User: The target is acylphosphatase from Pseudomonadota: MRRAVHVVITGRVQGVGFRAFVEREAEALRLEGWVRNRRDGTVEAVFAGDEGEIQHILMELNAGPPAAAVTDVRTGPYEGPIPPGFSSLPTA

The starting antibody Fv, numbered sequentially along each chain, is: VH: QVQLVQSGAEVKKPGASVKVSCKAFGYTFTGYYMHWVRQAPGQGLEWVGWINAKTGFTKYAQKFQGRVTMTRDTSISTAYMELSRLRSDDTAVYYCARLNRRRGRLTLDVWGQGTMVTVSS VL: DIQMTQSPSSVSASVGDRVTIACRASQDISSKLNWYQQRPGKAPQLLIYAADKLQSGVPSRFSGSGSGTDFTLTINSLQPEDFATYYCQQSRDFPWTFGGGTKLEIK

This is the structural model for those sequences.
């Protein structure tokens, strides 16, 4: 089953290699979408793909890269555009 | 070597609670999720839930929601599962199992020896 | 929830035989299927992951196949230590669910 999910990751999650971590994990799972830092200190991402791979990436986000301290992973539906591939977007 | 050692067998009356421990050896405890799986006598395996050892986040099977609590103590590399308001049909061996998340796999690759919990009136 | 159905529930075979065990999922789980072996009185042990990949240390006489909803575990040249119950398990969705098991008895 294919779907898209919007994700907001809270904690000590910027400046710790989080976006690079997300790109590597999403590429390994063949997910499409994007990741970016937010000015409020969170990391925001969109993932599109198979339900099983989305559940897997959410577990990876819950753990985070070694230097991160994740305190919350909030998910919601996503209705926007999903470009091919997986990329890092500018801070917003 | 990598090993999970669980607390000993328990006998409880209906309505009581039980707390099973699972101590990890030979690997970085906070690098892995811990799952709990139970097996009633002569029956198959039933997933109870997981805890992320690093963050303390949990997910429980719906049938246990409200009765199960999973916790951990990272200073002694130990995970816990507490089940409350016990019924006779909670009689089972309870296993902890480590989740391997490498290379797109999600597998329970190391299991504890099991803890028999008997609920009888 | 995804239901997993195993067949047969039990099988009796001789050393050297080839045994197959079937597992069916109630919906498409892609290749997100694991097989576990449980010897009497022991915890389960991982045999096969991702439907067809052998866990480290598992003898090559074990193999898995299938995708989608239909999966098979095959044991070639059955050995006395293979006396156990075998469980399939889907890892696509929580709650993770197991098949009912197949008990292998060796004559």
């Amino acid at each position: 089953m294919r779907r898209a999910v919007h994700v907001v990751i809270t904690g000590r999650v910027q400046g710790v290699g989080f976006r690079a971590f997300v790109e590597r994990e999403a590429e390994a799972l063949r997910l499409e979408g994007w990741v970016r830092n937010r000015r409020d200190g969170t990391v925001e991402a969109v993932f599109a793909g198979d339900e099983g791979e989305i559940q897997h990436i959410l577990m990876e986000l819950n753990a985070g890269p070694p230097a991160a301290a994740v305190t919350d992973v909030r998910t919601g539906p996503y209705e926007g555009p999903i470009p091919p591939g997986f990329s890092s977007l500018p801070t917003a | 070597q990598v090993q999970l050692v669980q607390s000993g067998a328990e006998v409880k009356k209906p309505g009581a609670s039980v707390k099973v421990s699972c101590k990890a050896f030979g690997y970085t405890f906070t690098g892995y999720y811990m799952h709990w799986v139970r097996q009633a006598p002569g029956q198959g395996l039933e997933w109870v839930g997981w805890i992320n050892a690093k963050t303390g986040f949990t997910k429980y099977a719906q049938k246990f929601q409200g009765r199960v609590t999973m916790t951990r103590d990272t200073s002694i590399s130990t995970a816990y599962m507490e089940l409350s308001r016990l019924r006779s049909d909670d009689t089972a061996v309870y296993y902890c199992a480590r989740l391997n998340r490498r290379r797109g796999r999600l597998t329970l690759d190391v299991w504890g020896q099991g803890t028999m919990v008997t609920v009888s009136s | 929830d995804i239901q997993m159905t195993q067949s047969p529930s039990s099988v009796s075979a001789s050393v050297g035989d080839r045994v197959t065990i079937a597992c069916r999922a109630s919906q498409d789980i892609s290749s997100k299927l694991n097989w576990y072996q449980q010897r009497p009185g022991k915890a389960p042990q991982l045999l096969i992951y991702a439907a067809d990949k052998l866990q480290s240390g598992v003898p090559s006489r074990f193999s898995g196949s299938g995708s989608g909803t239909d999966f098979t575990l095959t044991i070639n040249s059955l050995q006395p230590e293979d006396f156990a119950t075998y469980y399939c398990q889907q890892s696509r969705d929580f709650p993770w669910t197991f098949g009912g098991g197949t008990k292998l008895e060796i004559k």

Model: All structures and changes in binding discussed here are computed predictions, not laboratory measurements.

User: What happens with VH Phe57→Glu in CDR-H2 together with VL Phe94→Pro in CDR-L3?

Model: This variant is predicted to bind worse, so the starting design remains the incumbent. In that design, VH Phe57 rests against target Asn62, Val70 and Thr71, while VL Phe94 lies against target Met59. Trading two aromatic rings for a carboxylate and a rigid proline probably removes useful packing. The variant cannot be placed reliably, however, and the effects of the two replacements cannot be separated.

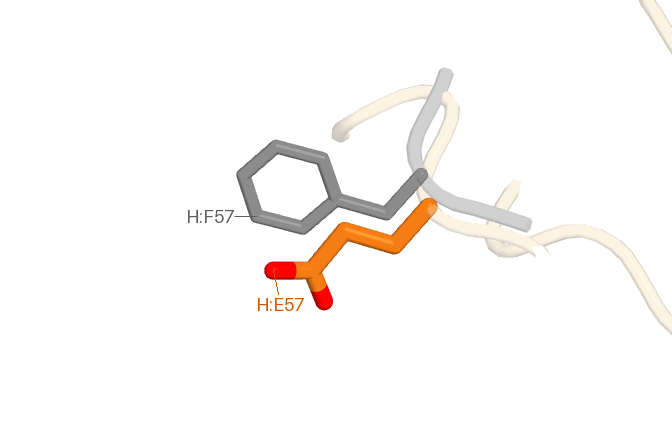
VH Phe57→Glu, with the old binder laid onto the new pose, the old side chain gray and the new orange; target residues, blue elsewhere, are too distant to be drawn. Each close-up shows one of several predicted models, with close polar atoms joined by dashes; the text counts only contacts that most of the models share.

User: What about VH Trp50→Gln, in CDR-H2?

Model: The calculation disfavors it. VH Trp50 covers Met59, a nonpolar side chain on a target helix. The new contacts are uncertain, but a smaller, polar glutamine is probably a poorer partner for methionine than a broad indole ring.

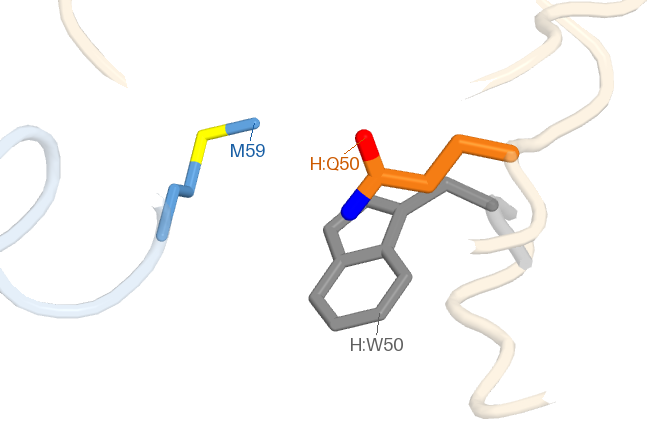
VH Trp50→Gln beside target Met59.

User: And VL Phe94→Tyr?

Model: Predicted binding is weaker. Tyrosine keeps the ring that meets target Met59 and adds only a hydroxyl. That group may be costly to bury or may lack room, though no dependable pose is available to settle the matter.

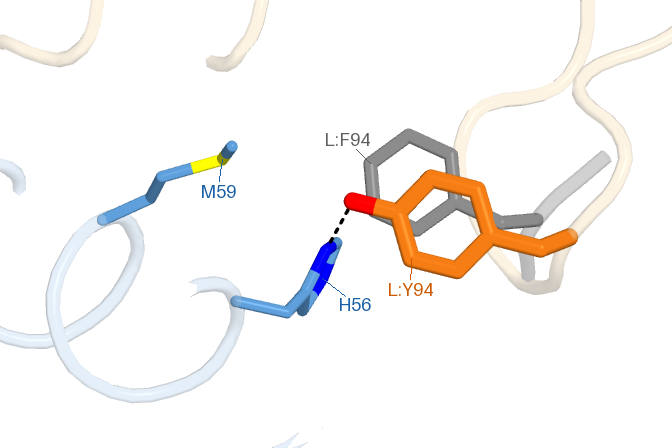
VL Phe94→Tyr with target His56 and Met59, the old binder laid onto the new pose.

User: How does VL Arg92→Tyr, in CDR-L3, fare?

Model: It comes out far ahead in the prediction and becomes the incumbent. The arginine forms a salt bridge with target Asp50. Tyrosine instead hydrogen-bonds to that aspartate and to the backbone of target Met1, and lies against target Asp50, Glu51 and Gly52. Elsewhere, VH Arg101 gains packing against target Glu60. Although this patch is acidic, it seems better served by a flat ring with a polar tip than by a flexible positive side chain.

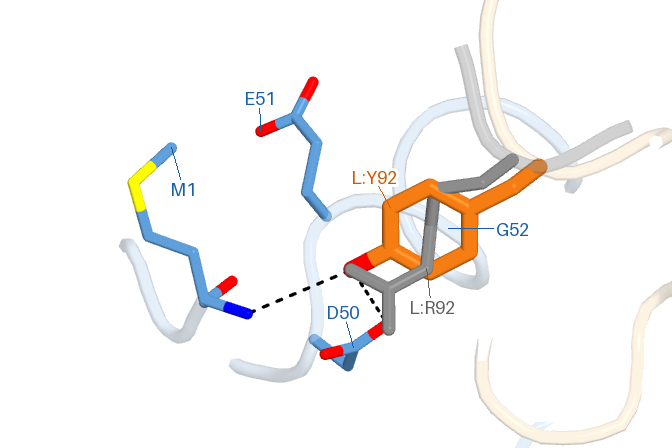
VL Arg92→Tyr among target Met1, Asp50, Glu51 and Gly52.

User: What about VH Leu106→Tyr in CDR-H3 with VL Lys32→Asn in CDR-L1?

Model: The pair is strongly disfavored by the calculation. In the incumbent, VH Leu106 touches target His56 and Met59, while VL Lys32 lies against target Gly52 and forms a salt bridge with target Glu53. Tyrosine may crowd the helix, and asparagine cannot supply the charge. Either could matter, since the variant has no trustworthy placement to examine.

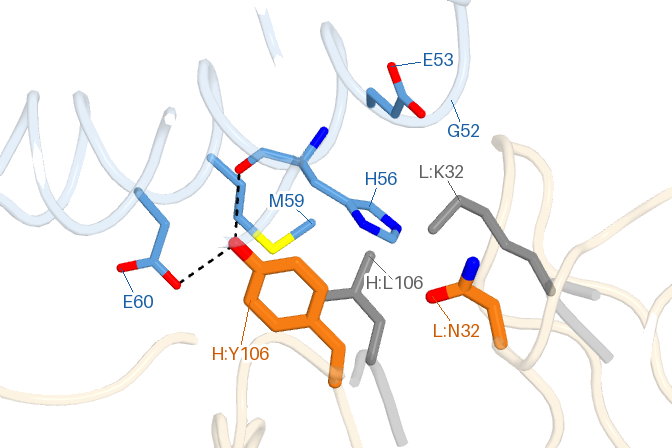
VH Leu106→Tyr and VL Lys32→Asn with target Gly52, Glu53, His56, Met59 and Glu60.

User: What does VL Tyr92→Ala do?

Model: It is predicted to bind much worse. A methyl group can neither hydrogen-bond to target Met1 and Asp50 nor span the stretch that the ring covers. That is the likely cost, although the modelled complex is too uncertain to show what alanine touches.

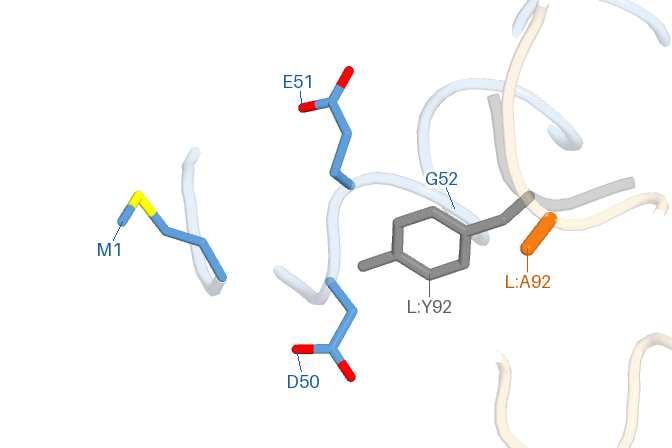
VL Tyr92→Ala near target Met1, Asp50, Glu51 and Gly52.

User: And VL Tyr92→Ile?

Model: This also falls far behind in the prediction. Isoleucine only grazes target Glu51, Gly52 and Gln55, and the tyrosine's hydrogen bonds are gone. VL Phe94 picks up contact with target Gln55, while VH Lys54 loses a hydrogen bond to the backbone of target Ala68. Nonpolar bulk alone appears insufficient here.

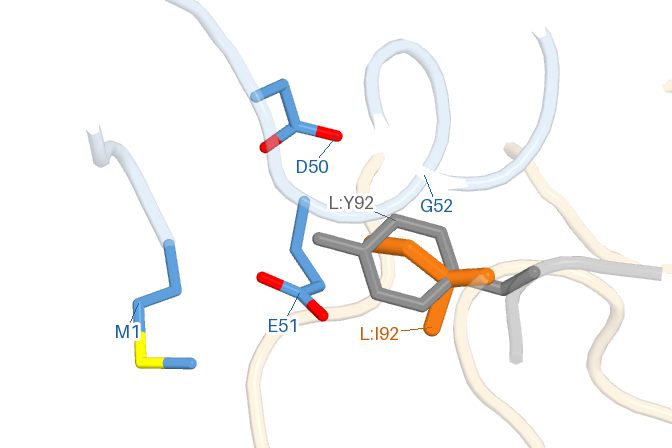
VL Tyr92→Ile beside target Met1, Asp50, Glu51 and Gly52.

User: How about VH His35→Met in CDR-H1 plus VH Trp50→Leu?

Model: Together they are computed to be highly unfavorable. VH His35 only brushes target Met59, and its replacement makes no consistent contact. VH Leu50 scarcely reaches the methionine that tryptophan covers. VH Tyr33 and VH Asn52 also lose hydrogen bonds to target Asn62, and VH Phe57 loses contact with target Thr71. The disturbance seems to spread, but neither replacement can be blamed alone.

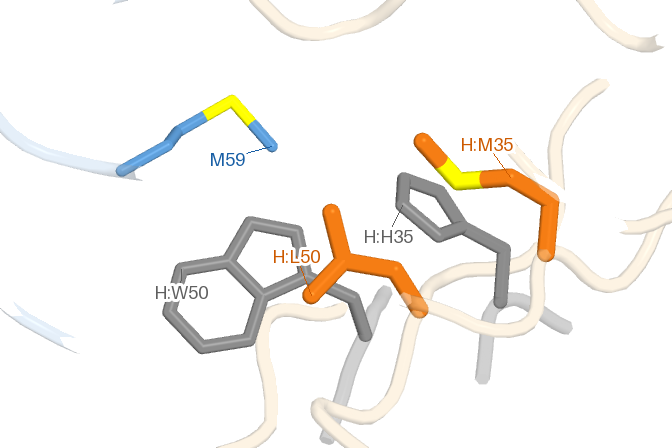
VH Trp50→Leu and VH His35→Met around target Met59.

User: What happens with VH Thr55→Asn, in CDR-H2?

Model: Predicted binding is stronger, and this variant, which keeps VL Tyr92, becomes the incumbent. In the preceding incumbent, the threonine makes only glancing contact with target Asn62 and Val70. Asparagine hydrogen-bonds to both the backbone and the side chain of target Asn62. Its amide reaches farther and offers a separate donor and acceptor, which plausibly suits this polar spot.

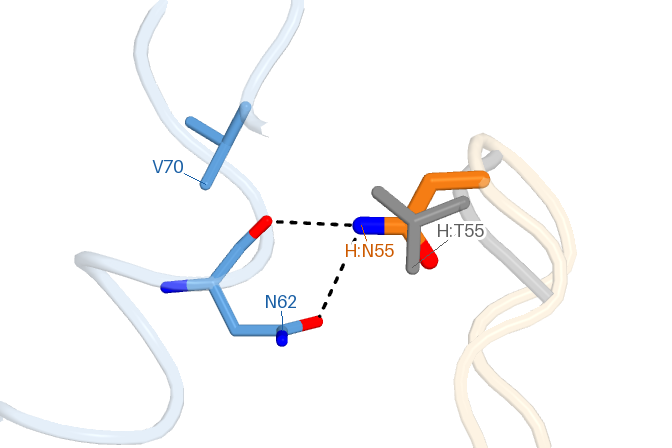
VH Thr55→Asn with target Asn62 and Val70.

User: On that background, what about VL Tyr92→Gln?

Model: It comes out behind in the prediction. Glutamine keeps a hydrogen bond to target Asp50 but gives up the ring's packing and the bond to target Met1. VL Lys32 gains a salt bridge with target Asp50, while VH Asn55 loses its bond to the side chain of target Asn62. A polar tip apparently does only part of tyrosine's job.

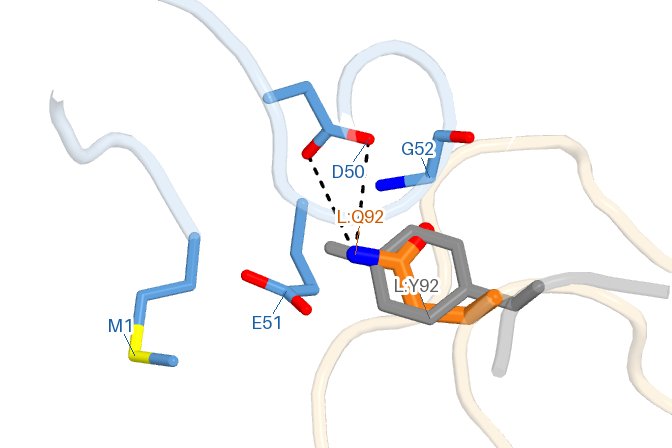
VL Tyr92→Gln among target Met1, Asp50, Glu51 and Gly52.

User: And VH Leu106→Asn?

Model: Predicted binding is far weaker. The incumbent's leucine sits against target His56. Asparagine is similar in size but polar, so the result suggests that this position needs a nonpolar surface. The variant's own contacts cannot be read with confidence.

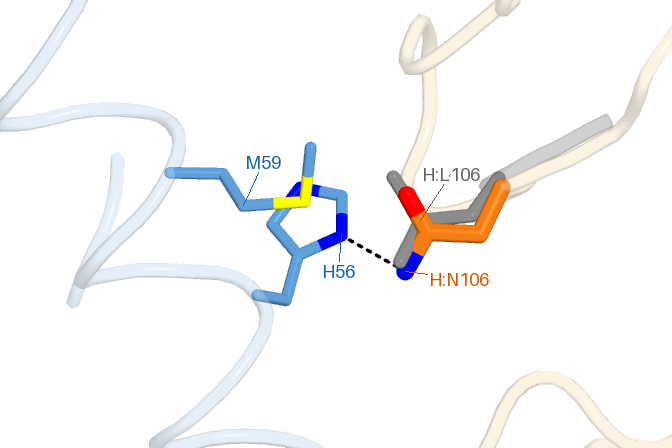
VH Leu106→Asn near target His56 and Met59.

User: How does VH Trp50→Ser fare alongside VH Arg105→Glu in CDR-H3?

Model: The calculation heavily disfavors this variant. Serine loses the tryptophan's packing against target Met59 and finds no lasting substitute. VH residue 105 only skims target His56, whichever charge it carries. Loss of the ring would fit the other VH Trp50 replacements, but the charge reversal may contribute too.

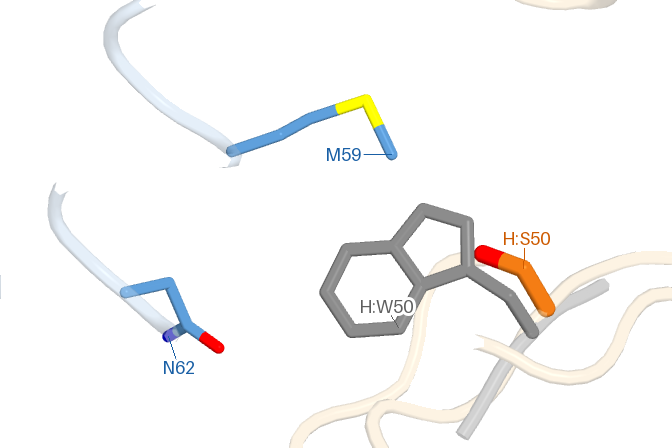
VH Trp50→Ser with target Met59 and Asn62.

User: What about VH Phe57→Leu with VH Gly104→Arg in CDR-H3?

Model: This variant is predicted to bind better, and both replacements enter the incumbent. Leucine keeps the phenylalanine's contacts with target Asn62 and Thr71 but drops the one with target Asp72. Where glycine hardly reaches target His56, arginine lies against both that residue and target Ala28.

Backbone hydrogen bonds shift as well: VH Asn52 gains one to target Asn62, VH Asn55 gains one to target Val70, and VH Lys54 loses one to target Ala63. The smaller leucine may let CDR-H2 settle while arginine adds contact surface, but this comparison cannot divide the credit.

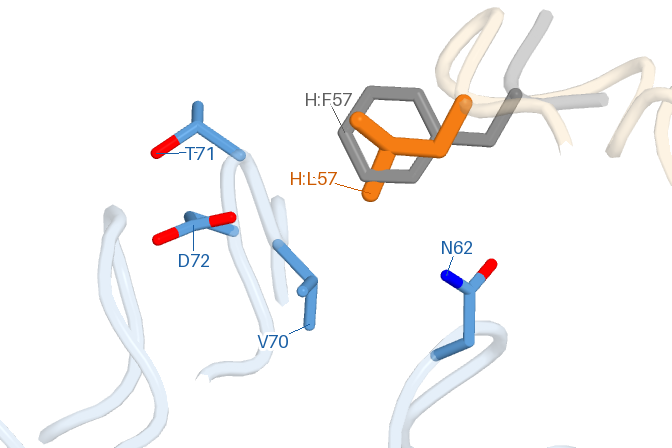
VH Phe57→Leu beside target Asn62, Val70, Thr71 and Asp72.

User: What do VH Arg101→Tyr and VH Leu106→Val, both in CDR-H3, do together?

Model: They put the variant far behind in the prediction. Tyrosine cannot reproduce the arginine's salt bridge with target Glu60, and valine may be too short to meet target His56 as leucine does. With no reliable arrangement of the complex, both explanations remain tentative.

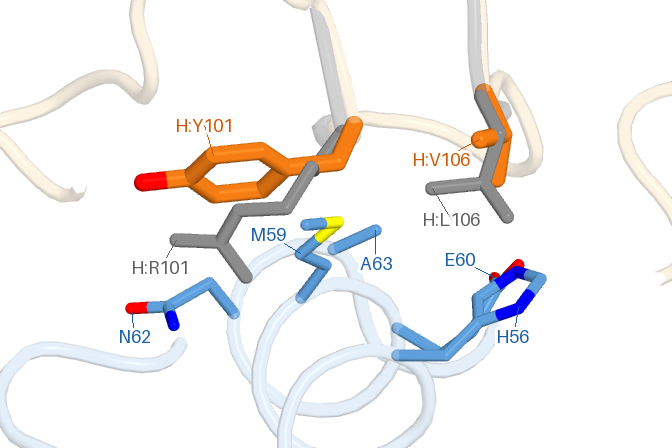
VH Arg101→Tyr and VH Leu106→Val with target His56, Met59, Glu60, Asn62 and Ala63, the old binder laid onto the new pose.

User: And VH Tyr33→Asp in CDR-H1 with VL Tyr92→Met?

Model: The combination is computed to be very unfavorable. VH Tyr33 nestles against target Met59 and Asn62, hydrogen-bonding to the backbone of the first and the side chain of the second. Aspartate is much shorter and charged, while methionine lacks the hydroxyl that VL Tyr92 offers to target Met1 and Asp50. Both sites probably suffer, though the new binding geometry is unresolved.

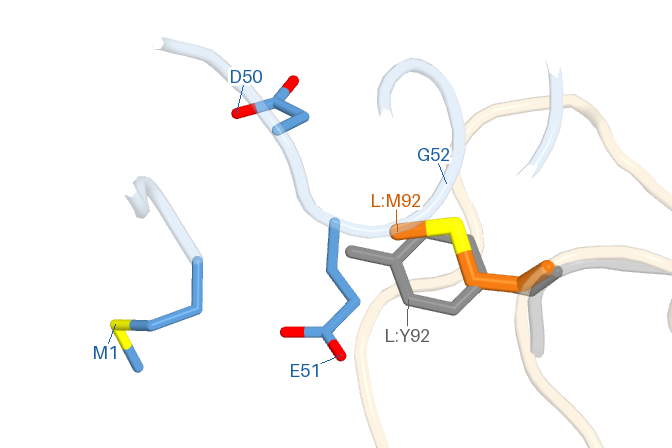
VL Tyr92→Met near target Met1, Asp50, Glu51 and Gly52.

User: How about VH Leu57→Asn?

Model: It comes out about level in the prediction, so the incumbent keeps leucine. Packing against target Asn62 and Thr71 gives way to a hydrogen bond with the backbone of target Thr71, and VH Tyr33 loses its bond and packing with target Asn62. The gain and the losses may roughly cancel.

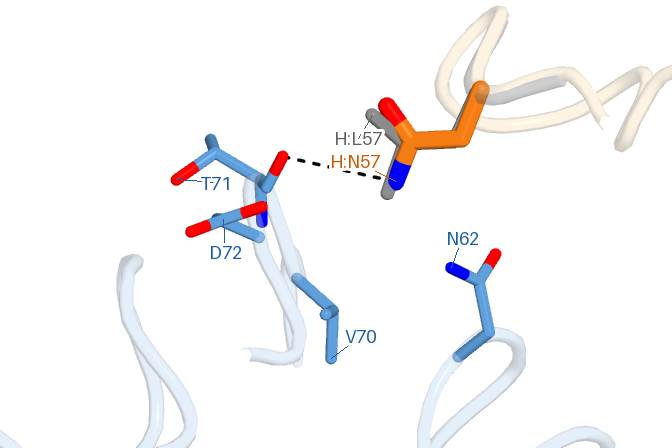
VH Leu57→Asn with target Asn62, Val70, Thr71 and Asp72.

User: What happens with VH Leu57→Phe?

Model: Restoring phenylalanine is disfavored by the calculation. The ring adds target Asp72 to the leucine's contacts, but VH Asn55 loses its bond to the backbone of target Val70, and VH Arg104 comes away from target His56. VH Lys54 trades a backbone bond at target Pro66 for one at target Ala63. Because VH Arg104 is retained, this comparison isolates a predicted benefit of leucine on this background, perhaps from leaving its neighbors better placed.

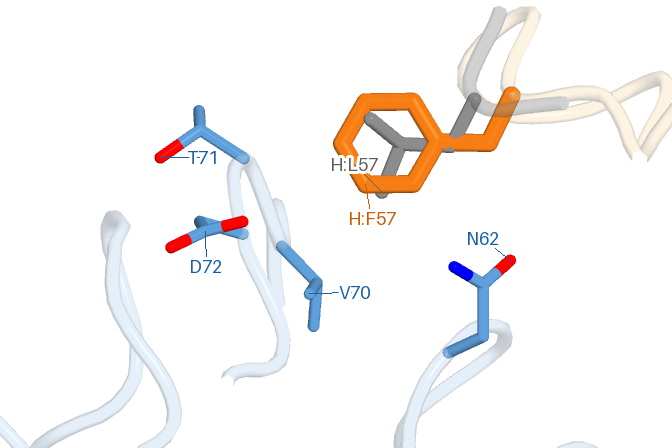
VH Leu57→Phe beside target Asn62, Val70, Thr71 and Asp72.

User: And VH Tyr33→Val?

Model: It is predicted to bind worse. Valine still touches target Met59 but loses the tyrosine's hydrogen bonds and its packing against target Asn62. VH Asn52 gains packing on that target asparagine, yet VH Asn55 loses a bond to it and VH Leu57 loses contact with it. VH Leu99 also parts from target Met59. The tyrosine appears to help organize the surrounding contacts.

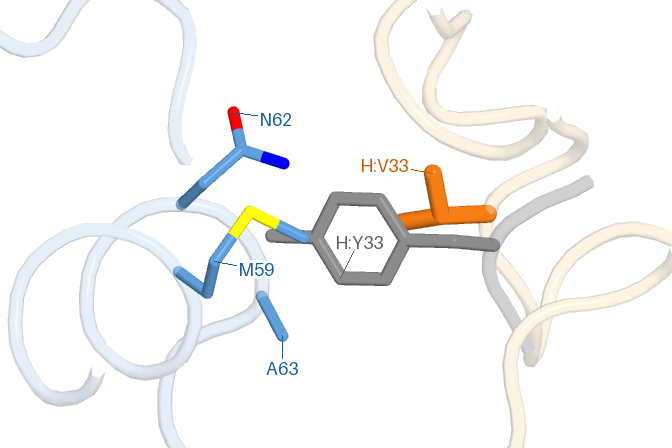
VH Tyr33→Val with target Met59, Asn62 and Ala63.

User: Which design is best overall?

Model: The incumbent carrying VL Arg92→Tyr, VH Thr55→Asn, VH Phe57→Leu and VH Gly104→Arg is predicted to bind far better than the start, and its interface is modelled with confidence.

Its sequence is: VH: QVQLVQSGAEVKKPGASVKVSCKAFGYTFTGYYMHWVRQAPGQGLEWVGWINAKNGLTKYAQKFQGRVTMTRDTSISTAYMELSRLRSDDTAVYYCARLNRRRRRLTLDVWGQGTMVTVSS VL: DIQMTQSPSSVSASVGDRVTIACRASQDISSKLNWYQQRPGKAPQLLIYAADKLQSGVPSRFSGSGSGTDFTLTINSLQPEDFATYYCQQSYDFPWTFGGGTKLEIK

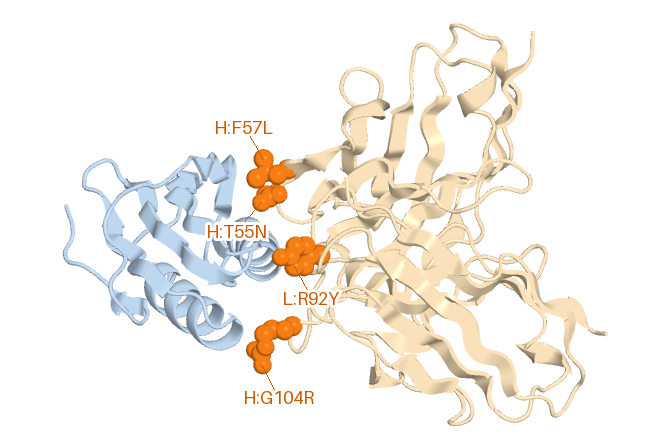
The whole final complex, with the target pale blue, the binder pale orange and the side chains that differ from the start as orange spheres.

User: What does this target want from a binder?

Model: The predictions favor tyrosine at VL 92, combining ring packing with hydrogen bonds around target Asp50. Target Met59 is best met by the nonpolar surfaces of VH Tyr33, VH Trp50, VH Leu99 and VL Phe94. Around target Asn62, the favored partners are hydrogen-bonding side chains, namely VH Tyr33, VH Asn52 and VH Asn55, with VH Lys54 reaching the backbone of the adjacent target loop. At VH 57, leucine and asparagine are about equally favored.

VH Leu106 supplies nonpolar contact with target His56. VH Arg104 joins it there, while VH Arg101 and VL Lys32 pair with target Glu60 and Glu53, respectively, although the separate contributions of these three basic residues remain uncertain.

The predictions argue against smaller or polar substitutes for VH Trp50, a polar side chain at VH 106, an added hydroxyl at VL 94, phenylalanine at VH 57 alongside VH Arg104, and giving up either VH Tyr33 or VL Tyr92.